# An antibody Fv against an NFACT RNA-binding domain

The target, an NFACT RNA-binding domain-containing protein from a viral metagenome: MITKNIFVPAVSREIEFYIGENAQDNFDMIDMCKPIDIWFHLHNTSSCHVIANMPGDQNYNRRQISKIIIQGAQCCKEHSKLRSSKDVEIIYTRLTNITKTHVIGQVNARESKIMTI

The starting antibody Fv: VH: QVQLQESGPGLVKPSETLSLTCTVSGGSLSNILVTWIRQPPGKGLEWIGYISDKGYKEYNPSLKSRVTISVDTSKSQFSLKLSSVTAADTAVYYCATNDLSKNSDALPSAVWGHGTTVTVSS VL: DIQMTQSPSSVSASVGDRVTITCRASQGIYDDVAWYQQKPGKAPKLLIYAADSLYSGVPSRFSGSGSGTDFTLTISSLQPEDFATYYCQQDLLYPETFGQGTKVEIK

In silico complex, binder last:
Amino acid sequence: MITKNIFVPAVSREIEFYIGENAQDNFDMIDMCKPIDIWFHLHNTSSCHVIANMPGDQNYNRRQISKIIIQGAQCCKEHSKLRSSKDVEIIYTRLTNITKTHVIGQVNARESKIMTI
Amino acid sequence: QVQLQESGPGLVKPSETLSLTCTVSGGSLSNILVTWIRQPPGKGLEWIGYISDKGYKEYNPSLKSRVTISVDTSKSQFSLKLSSVTAADTAVYYCATNDLSKNSDALPSAVWGHGTTVTVSS
Amino acid sequence: DIQMTQSPSSVSASVGDRVTITCRASQGIYDDVAWYQQKPGKAPKLLIYAADSLYSGVPSRFSGSGSGTDFTLTISSLQPEDFATYYCQQDLLYPETFGQGTKVEIK
Repeated sequence: MITKNIFVPAVSREIEFYIGENAQDNFDMIDMCKPIDIWFHLHNTSSCHVIANMPGDQNYNRRQISKIIIQGAQCCKEHSKLRSSKDVEIIYTRLTNITKTHVIGQVNARESKIMTI
Repeated sequence: QVQLQESGPGLVKPSETLSLTCTVSGGSLSNILVTWIRQPPGKGLEWIGYISDKGYKEYNPSLKSRVTISVDTSKSQFSLKLSSVTAADTAVYYCATNDLSKNSDALPSAVWGHGTTVTVSS
Repeated sequence: DIQMTQSPSSVSASVGDRVTITCRASQGIYDDVAWYQQKPGKAPKLLIYAADSLYSGVPSRFSGSGSGTDFTLTISSLQPEDFATYYCQQDLLYPETFGQGTKVEIK
């Protein structure tokens, strides 16, 4: 498991991102993170999971949240096999919408959204 | 609302270092994000990079090898240095900041300085 | 880098006219677009952010619209002080980038 702290200008602070290095990490990250945290993965392709540790003591507006989301998506792409590709689709959703499957590292994501970077 | 003023030499010789200062007045620097933008004569705007009051920064990849942006919070000053300049670096240089009157609203460059002209010439 | 392409390059208009300026991004940028006004010899001024949000103190004749790749700045009734150059800017990815500008001139 890799932890990255990335400064996000829109919120004037570092935001912490967790990056899974294997299937077990991806499940362990889900267990240690909050329901409001945002989960990231490549769309329709195997990849690491990334989770943005959302500050629970702040009420961010939509623009601020979207700037955190773009950083999480870039982090997911950078740690993937598609890091040098154009127009990479990243799915993301809140952890409350994630359910583990019987296959270690594999999840079902409800109500996910797509960001292309 | 804070006020911004760029200052520095108007003429810089080729291959030397361009050095500019953005002085911030009229308020607290808390959560300020200062962005440098330049505009060559008769042309559009180019984003150079930003620095936060805490020293976090990003640079335009096209300039990254030659640019340094820094802050001195004790003097309310933000600096831009651009090394190895050529005629292509001739421009009006602006500093700009987020709207500090809205602490939770991190707008793009909302407040601009007046700009300072830098000419690169022998 | 995300390229921002403005159209038209210039427009010749009279006071009272409705003026529309468009901006196209080379990839989807959601609503992460700002619009600026720049008069000769002056710094740009922020007009619109988040594609359609009017910045404080900007006259209500200015409006923005669009999402994805296609964005529009509209001046509903052009005033003498509105003759200027207008720039769009994307703020999704670094480096932030500006359109090449649209000059609004007196006809």

The site spans the target's strand residues F7, S12 and E14, loop residues P9 and A10, a helical stretch from R63 to Q74, and a terminal strand from M115 to I117. Numbering is sequential along each chain, with no antibody scheme applied. All structures and binding effects here are computed, and none is measured.

## Around target F7, P9 and M115

Problem: Heavy-chain L33, in CDR-H1, rests against target P9. True or false: L33T strengthens predicted binding?

Solution: False; predicted binding gets much weaker, and the model no longer places the antibody reliably. Threonine is shorter and more polar than leucine, so it probably covers the proline ring poorly. The starting Fv remains the best design so far.

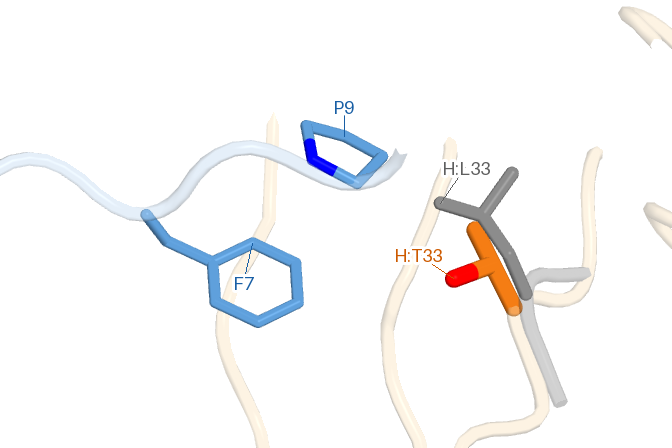
Heavy-chain L33T near target F7 and P9, with the old side chain gray, the new one orange and target residues blue, as in all close-ups. In every panel, a dashed line is a polar contact in that particular model; the description keeps to bonds found in a majority of the models.

Problem: Heavy-chain Y50, in CDR-H2, lies against target F7 and P9. Would Y50E strengthen the antibody's modelled grip?

Solution: No, it greatly weakens the predicted grip, leaving the binding geometry uncertain. The likely cause is the loss of an aromatic ring and the arrival of a charge beside two nonpolar side chains. The swap is dropped.

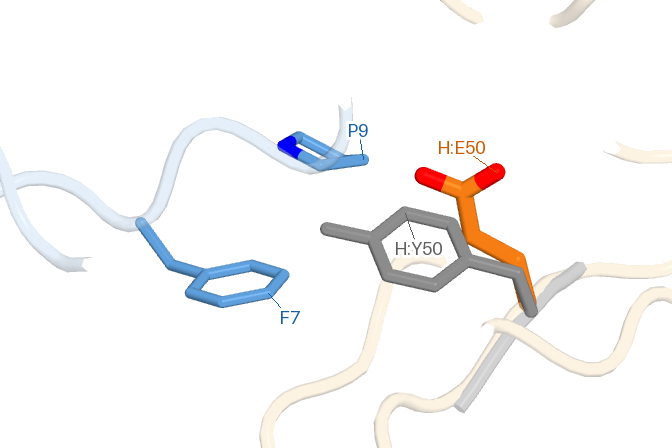
Heavy-chain Y50E, overlaid on the earlier design's pose, with target F7 and P9.

Problem: Next to heavy-chain Y50, heavy-chain Y56 contacts target F7 and E14 and hydrogen-bonds to E14. Light-chain Y30, in CDR-L1, touches target M115 and hydrogen-bonds to the backbone of T116. Does heavy-chain Y50F+Y56L with light-chain Y30G improve predicted recognition?

Solution: No, predicted recognition worsens sharply, and no dependable arrangement emerges. All three tyrosines lose their hydroxyls and two lose their rings, which could cost both hydrogen bonds and packing. The blame cannot be assigned to one swap, and none is kept.

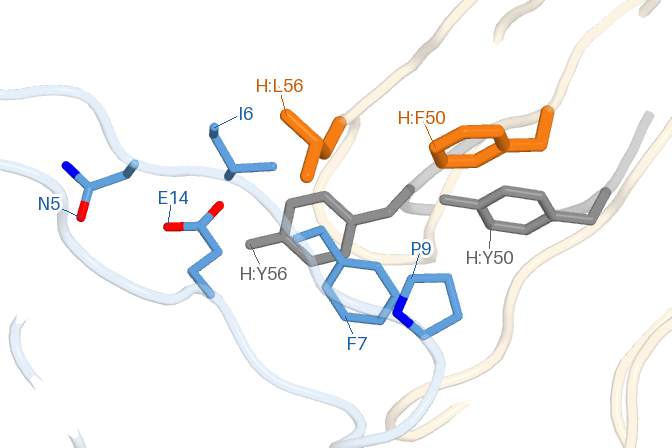
Heavy-chain Y50F+Y56L with target N5, I6, F7, P9 and E14.

Problem: Heavy-chain Y56 meets target F7 and donates a hydrogen bond to E14. Can you say whether Y56H alone raises predicted binding?

Solution: It doesn't; it lowers it in the model. Histidine still touches both target residues and hydrogen-bonds to E14, so the contacts do not explain the decline. Tyrosine stays in the best design so far.

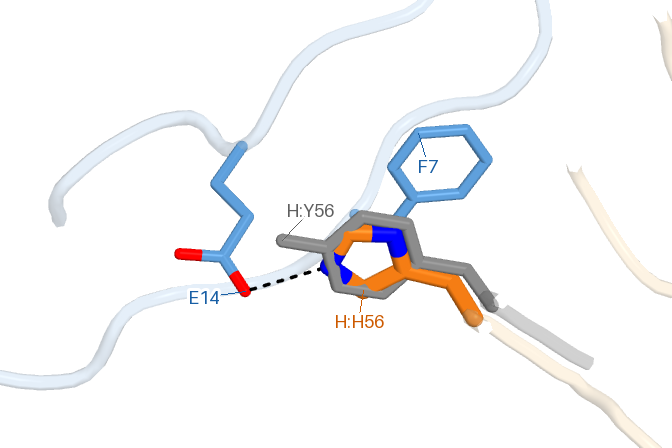
Heavy-chain Y56H with target F7 and E14.

Problem: Heavy-chain S30, in CDR-H1, has no lasting target contact, while heavy-chain Y56 engages target F7 and E14, and light-chain Y30 engages target M115 and T116. Is heavy-chain S30R+Y56H with light-chain Y30L expected to be affinity-enhancing or affinity-reducing?

Solution: It is expected to be reducing, and the modelled complex is too uncertain to read. Leucine cannot make the tyrosine's hydrogen bond to target T116, and Y56H already fares worse alone, but each swap's share is unknown. The set is discarded.

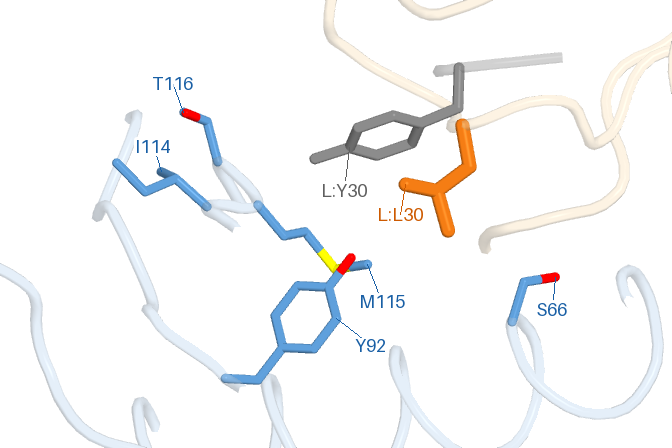
Light-chain Y30L with target S66, Y92, I114, M115 and T116.

## CDR-H3 and CDR-H2

Problem: Heavy-chain S104, in CDR-H3, only grazes target Q64. True or false: S104Q strengthens predicted binding?

Solution: False; predicted binding is essentially unchanged. The glutamine forms a backbone hydrogen bond with target Q64, and light-chain D32 gains a salt bridge to target R63. These additions bring no clear benefit, perhaps because exposed polar contacts compete with water. Serine stays.

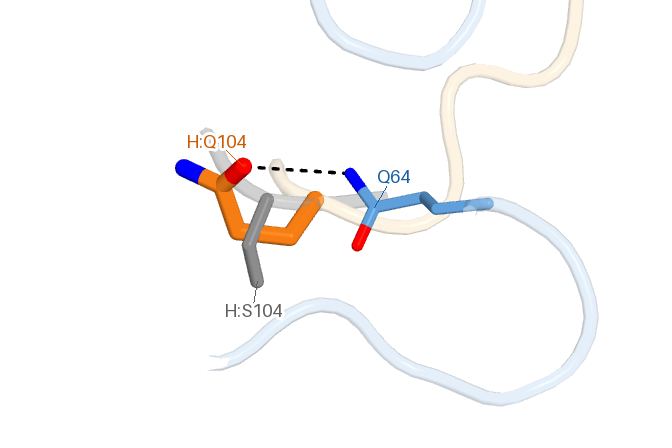
Heavy-chain S104Q with target Q64.

Problem: Heavy-chain S104 and P108 brush target Q64 and R63, respectively, and light-chain Y30 contacts target M115 and T116. Would heavy-chain S104K+P108G with light-chain Y30L strengthen the modelled grip?

Solution: No, the predicted grip is far weaker, with no trustworthy placement on the target. Lysine brings positive charge toward an already basic helix, glycine may loosen CDR-H3, and leucine removes a hydrogen-bonding group. Any of these could contribute, and none is carried forward.

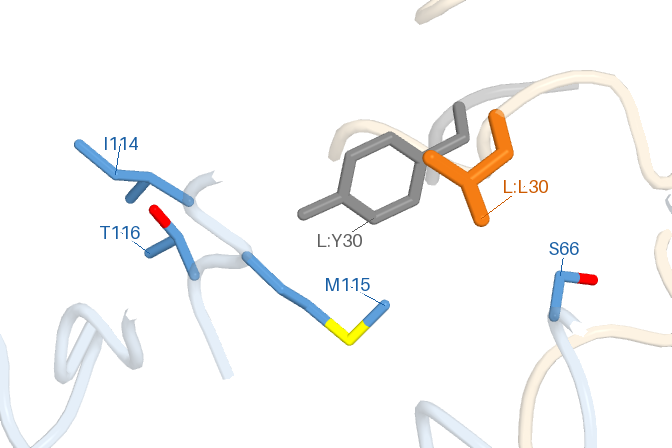
Light-chain Y30L with target S66, I114, M115 and T116.

Problem: Heavy-chain S52, in CDR-H2, sits against target F7. Does S52I improve predicted recognition?

Solution: No, predicted recognition worsens greatly, and the docking becomes uncertain. A hydrophobic side chain might seem to suit phenylalanine, but heavy-chain Y50 and Y56 already lie against that ring. There is probably too little room for branched isoleucine, and the swap is dropped.

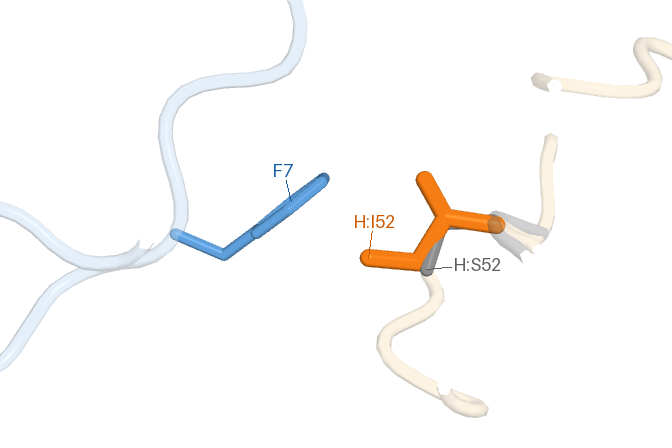
Heavy-chain S52I, overlaid on the earlier design's pose, with target F7.

## The light chain and the target's helix

Problem: Light-chain D91, in CDR-L3, forms salt bridges with target R63 and K67, plus a backbone hydrogen bond with K67. Can you say whether D91S raises predicted binding?

Solution: It doesn't; it lowers it in the model, and the complex is no longer well defined. Serine could preserve a backbone bond but cannot balance the helix's positive charge, which likely explains the loss. Aspartate stays.

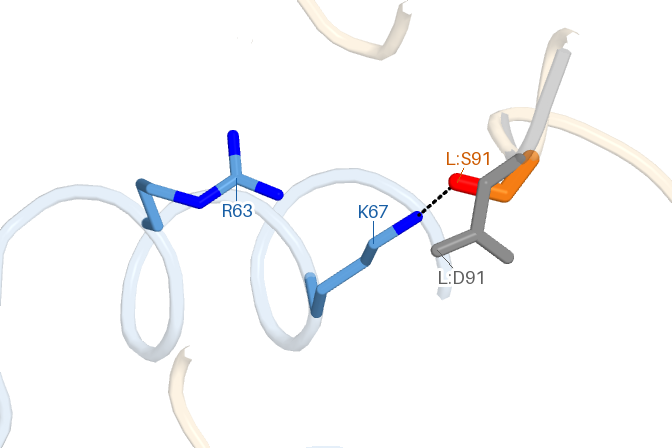
Light-chain D91S with target R63 and K67.

Problem: Light-chain L93, also in CDR-L3, leans on target I70. Is L93G expected to be affinity-enhancing or affinity-reducing?

Solution: It is expected to be strongly reducing, and the model cannot settle on a binding mode. Glycine offers no side chain to cover the isoleucine and may make the loop floppier. The starting Fv is still the best design so far.

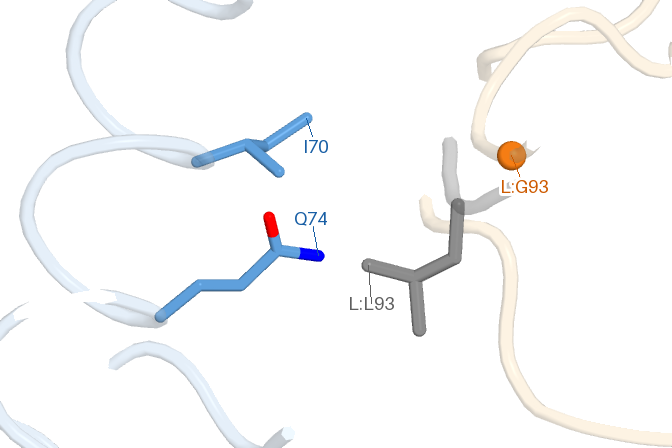
Light-chain L93G with target I70 and Q74.

Problem: Light-chain D32, in CDR-L1, makes a salt bridge with target K67. True or false: D32F strengthens predicted binding?

Solution: True, predicted binding improves. The phenylalanine packs against target R63, K67 and I70. Light-chain D31 gains a salt bridge to target R63 and light-chain A50 now touches that arginine, while light-chain D91 loses its salt bridge to target K67.

Arginine and lysine have long hydrocarbon stems, and covering these along with I70 appears to be worth more than the lost charge pairs. The D32F variant becomes the best design so far.

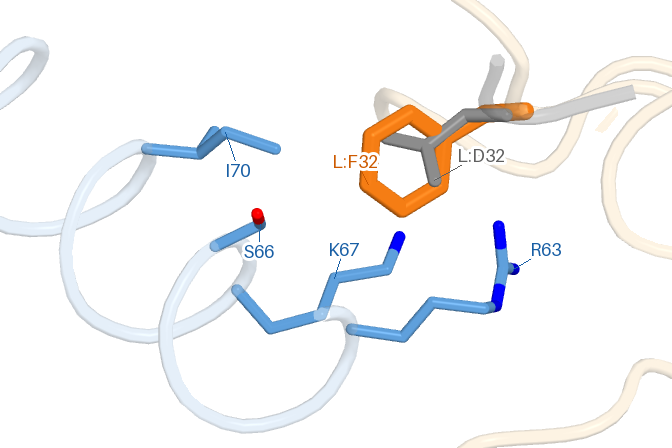
Light-chain D32F with target R63, S66, K67 and I70.

Problem: In this design, heavy-chain Y56 rests on target F7 and E14. Light-chain Y30 touches target M115 and hydrogen-bonds to the T116 backbone, and light-chain L92 contacts target I70. Would heavy-chain Y56H with light-chain Y30L+L92F strengthen the modelled grip?

Solution: Yes, it greatly strengthens predicted binding. Light-chain F92 reaches across target I70, M115 and I117, while light-chain L30 only skims M115 and gives up the bond to T116. Heavy-chain H56 keeps the packing and hydrogen-bonds to target E14, which tyrosine no longer does in the D32F design.

The wider hydrophobic coverage by F92 is a plausible source of the gain, since the other two swaps have previously appeared only in variants predicted to be weaker. However, L92F is never tested alone, and those earlier variants lack D32F, so the credit belongs to the combination. All three swaps join the best design so far.

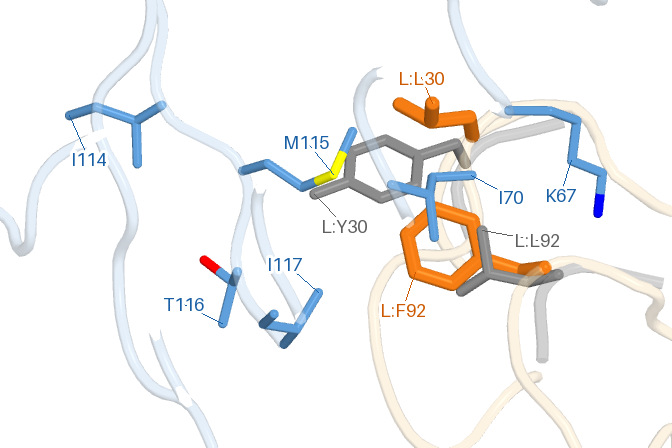
Light-chain Y30L+L92F with target K67, I70, I114, M115, T116 and I117.

## CDR-H3 and CDR-L3

Problem: Heavy-chain L100 and S109, in CDR-H3, and light-chain E96, in CDR-L3, make no persistent target contacts. Does heavy-chain L100K+S109F with light-chain E96Y improve predicted recognition?

Solution: No; predicted recognition is about the same. Light-chain Y96 hydrogen-bonds to target K67, while the new heavy-chain residues still have no steady partner. The bond may merely compensate for removing a negative charge near the basic helix. The swaps are not kept.

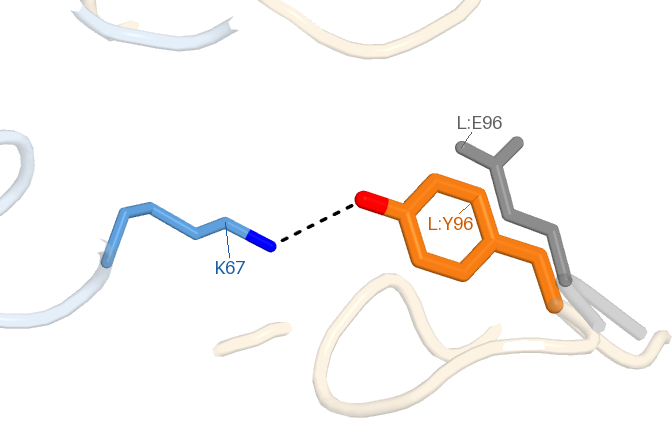
Light-chain E96Y with target K67.

Problem: Heavy-chain L100 has no regular contact with the target. Can you say whether L100K alone raises predicted binding?

Solution: It doesn't; predicted binding is flat. Lysine likewise stays off the target, which probably explains the indifference. Light-chain D91 picks up a salt bridge to target R63 without any clear advantage, and leucine stays.

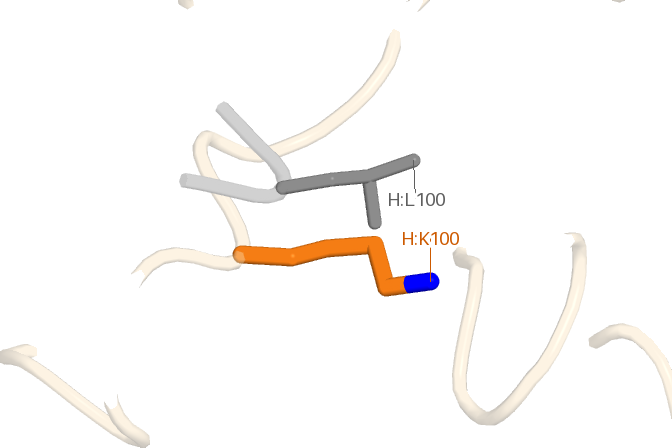
Heavy-chain L100K, with no target residue near enough to be drawn.

## The whole interface

The best design overall comes from round 12 and carries heavy-chain Y56H with light-chain Y30L+D32F+L92F. It is predicted to bind far better than the starting Fv, and its interface is modelled with confidence.

Its sequence: VH: QVQLQESGPGLVKPSETLSLTCTVSGGSLSNILVTWIRQPPGKGLEWIGYISDKGHKEYNPSLKSRVTISVDTSKSQFSLKLSSVTAADTAVYYCATNDLSKNSDALPSAVWGHGTTVTVSS VL: DIQMTQSPSSVSASVGDRVTITCRASQGILDFVAWYQQKPGKAPKLLIYAADSLYSGVPSRFSGSGSGTDFTLTISSLQPEDFATYYCQQDFLYPETFGQGTKVEIK

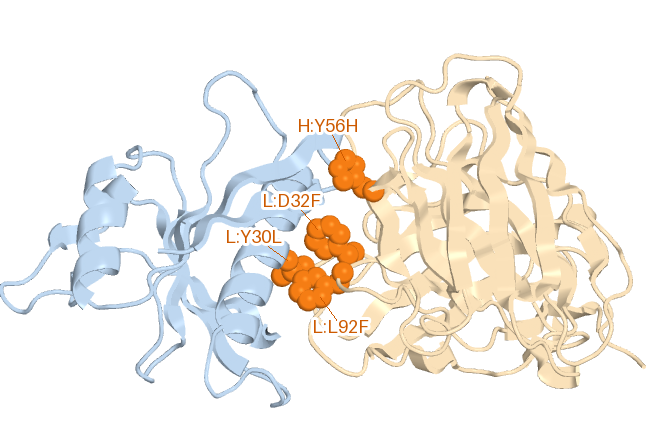
The final complex, with the target pale blue, the antibody pale orange and the side chains that differ from the start as orange spheres.

## What this target wants

Around target F7 and P9, the predictions favor close nonpolar packing: leucine at heavy-chain 33, tyrosine at heavy-chain 50 and a small serine at heavy-chain 52. Heavy-chain 56 offers a ring to target F7 and a hydrogen bond to E14. Tyrosine is preferred there in the starting design, and histidine succeeds only as part of a combination.

Along the target's helix and terminal strand, the predictions favor broad hydrophobic cover. Phenylalanine at light-chain 32 spans target R63, S66, K67 and I70. In the best combination, phenylalanine at light-chain 92 links target I70 to M115 and I117, and light-chain L93 lies against target Q74 and I117.

Charge matters selectively. Light-chain D31 pairs with target R63, and aspartate beats serine at light-chain 91 in the starting design, yet light-chain 32 does better with a ring than with an acid.

The predictions argue against threonine at heavy-chain 33, an acid at heavy-chain 50, a bulky branched residue at heavy-chain 52 and glycine at light-chain 93. They show little to gain from the extra peripheral polar contacts tried here, or from changing heavy-chain 100, which makes no steady contact with the target.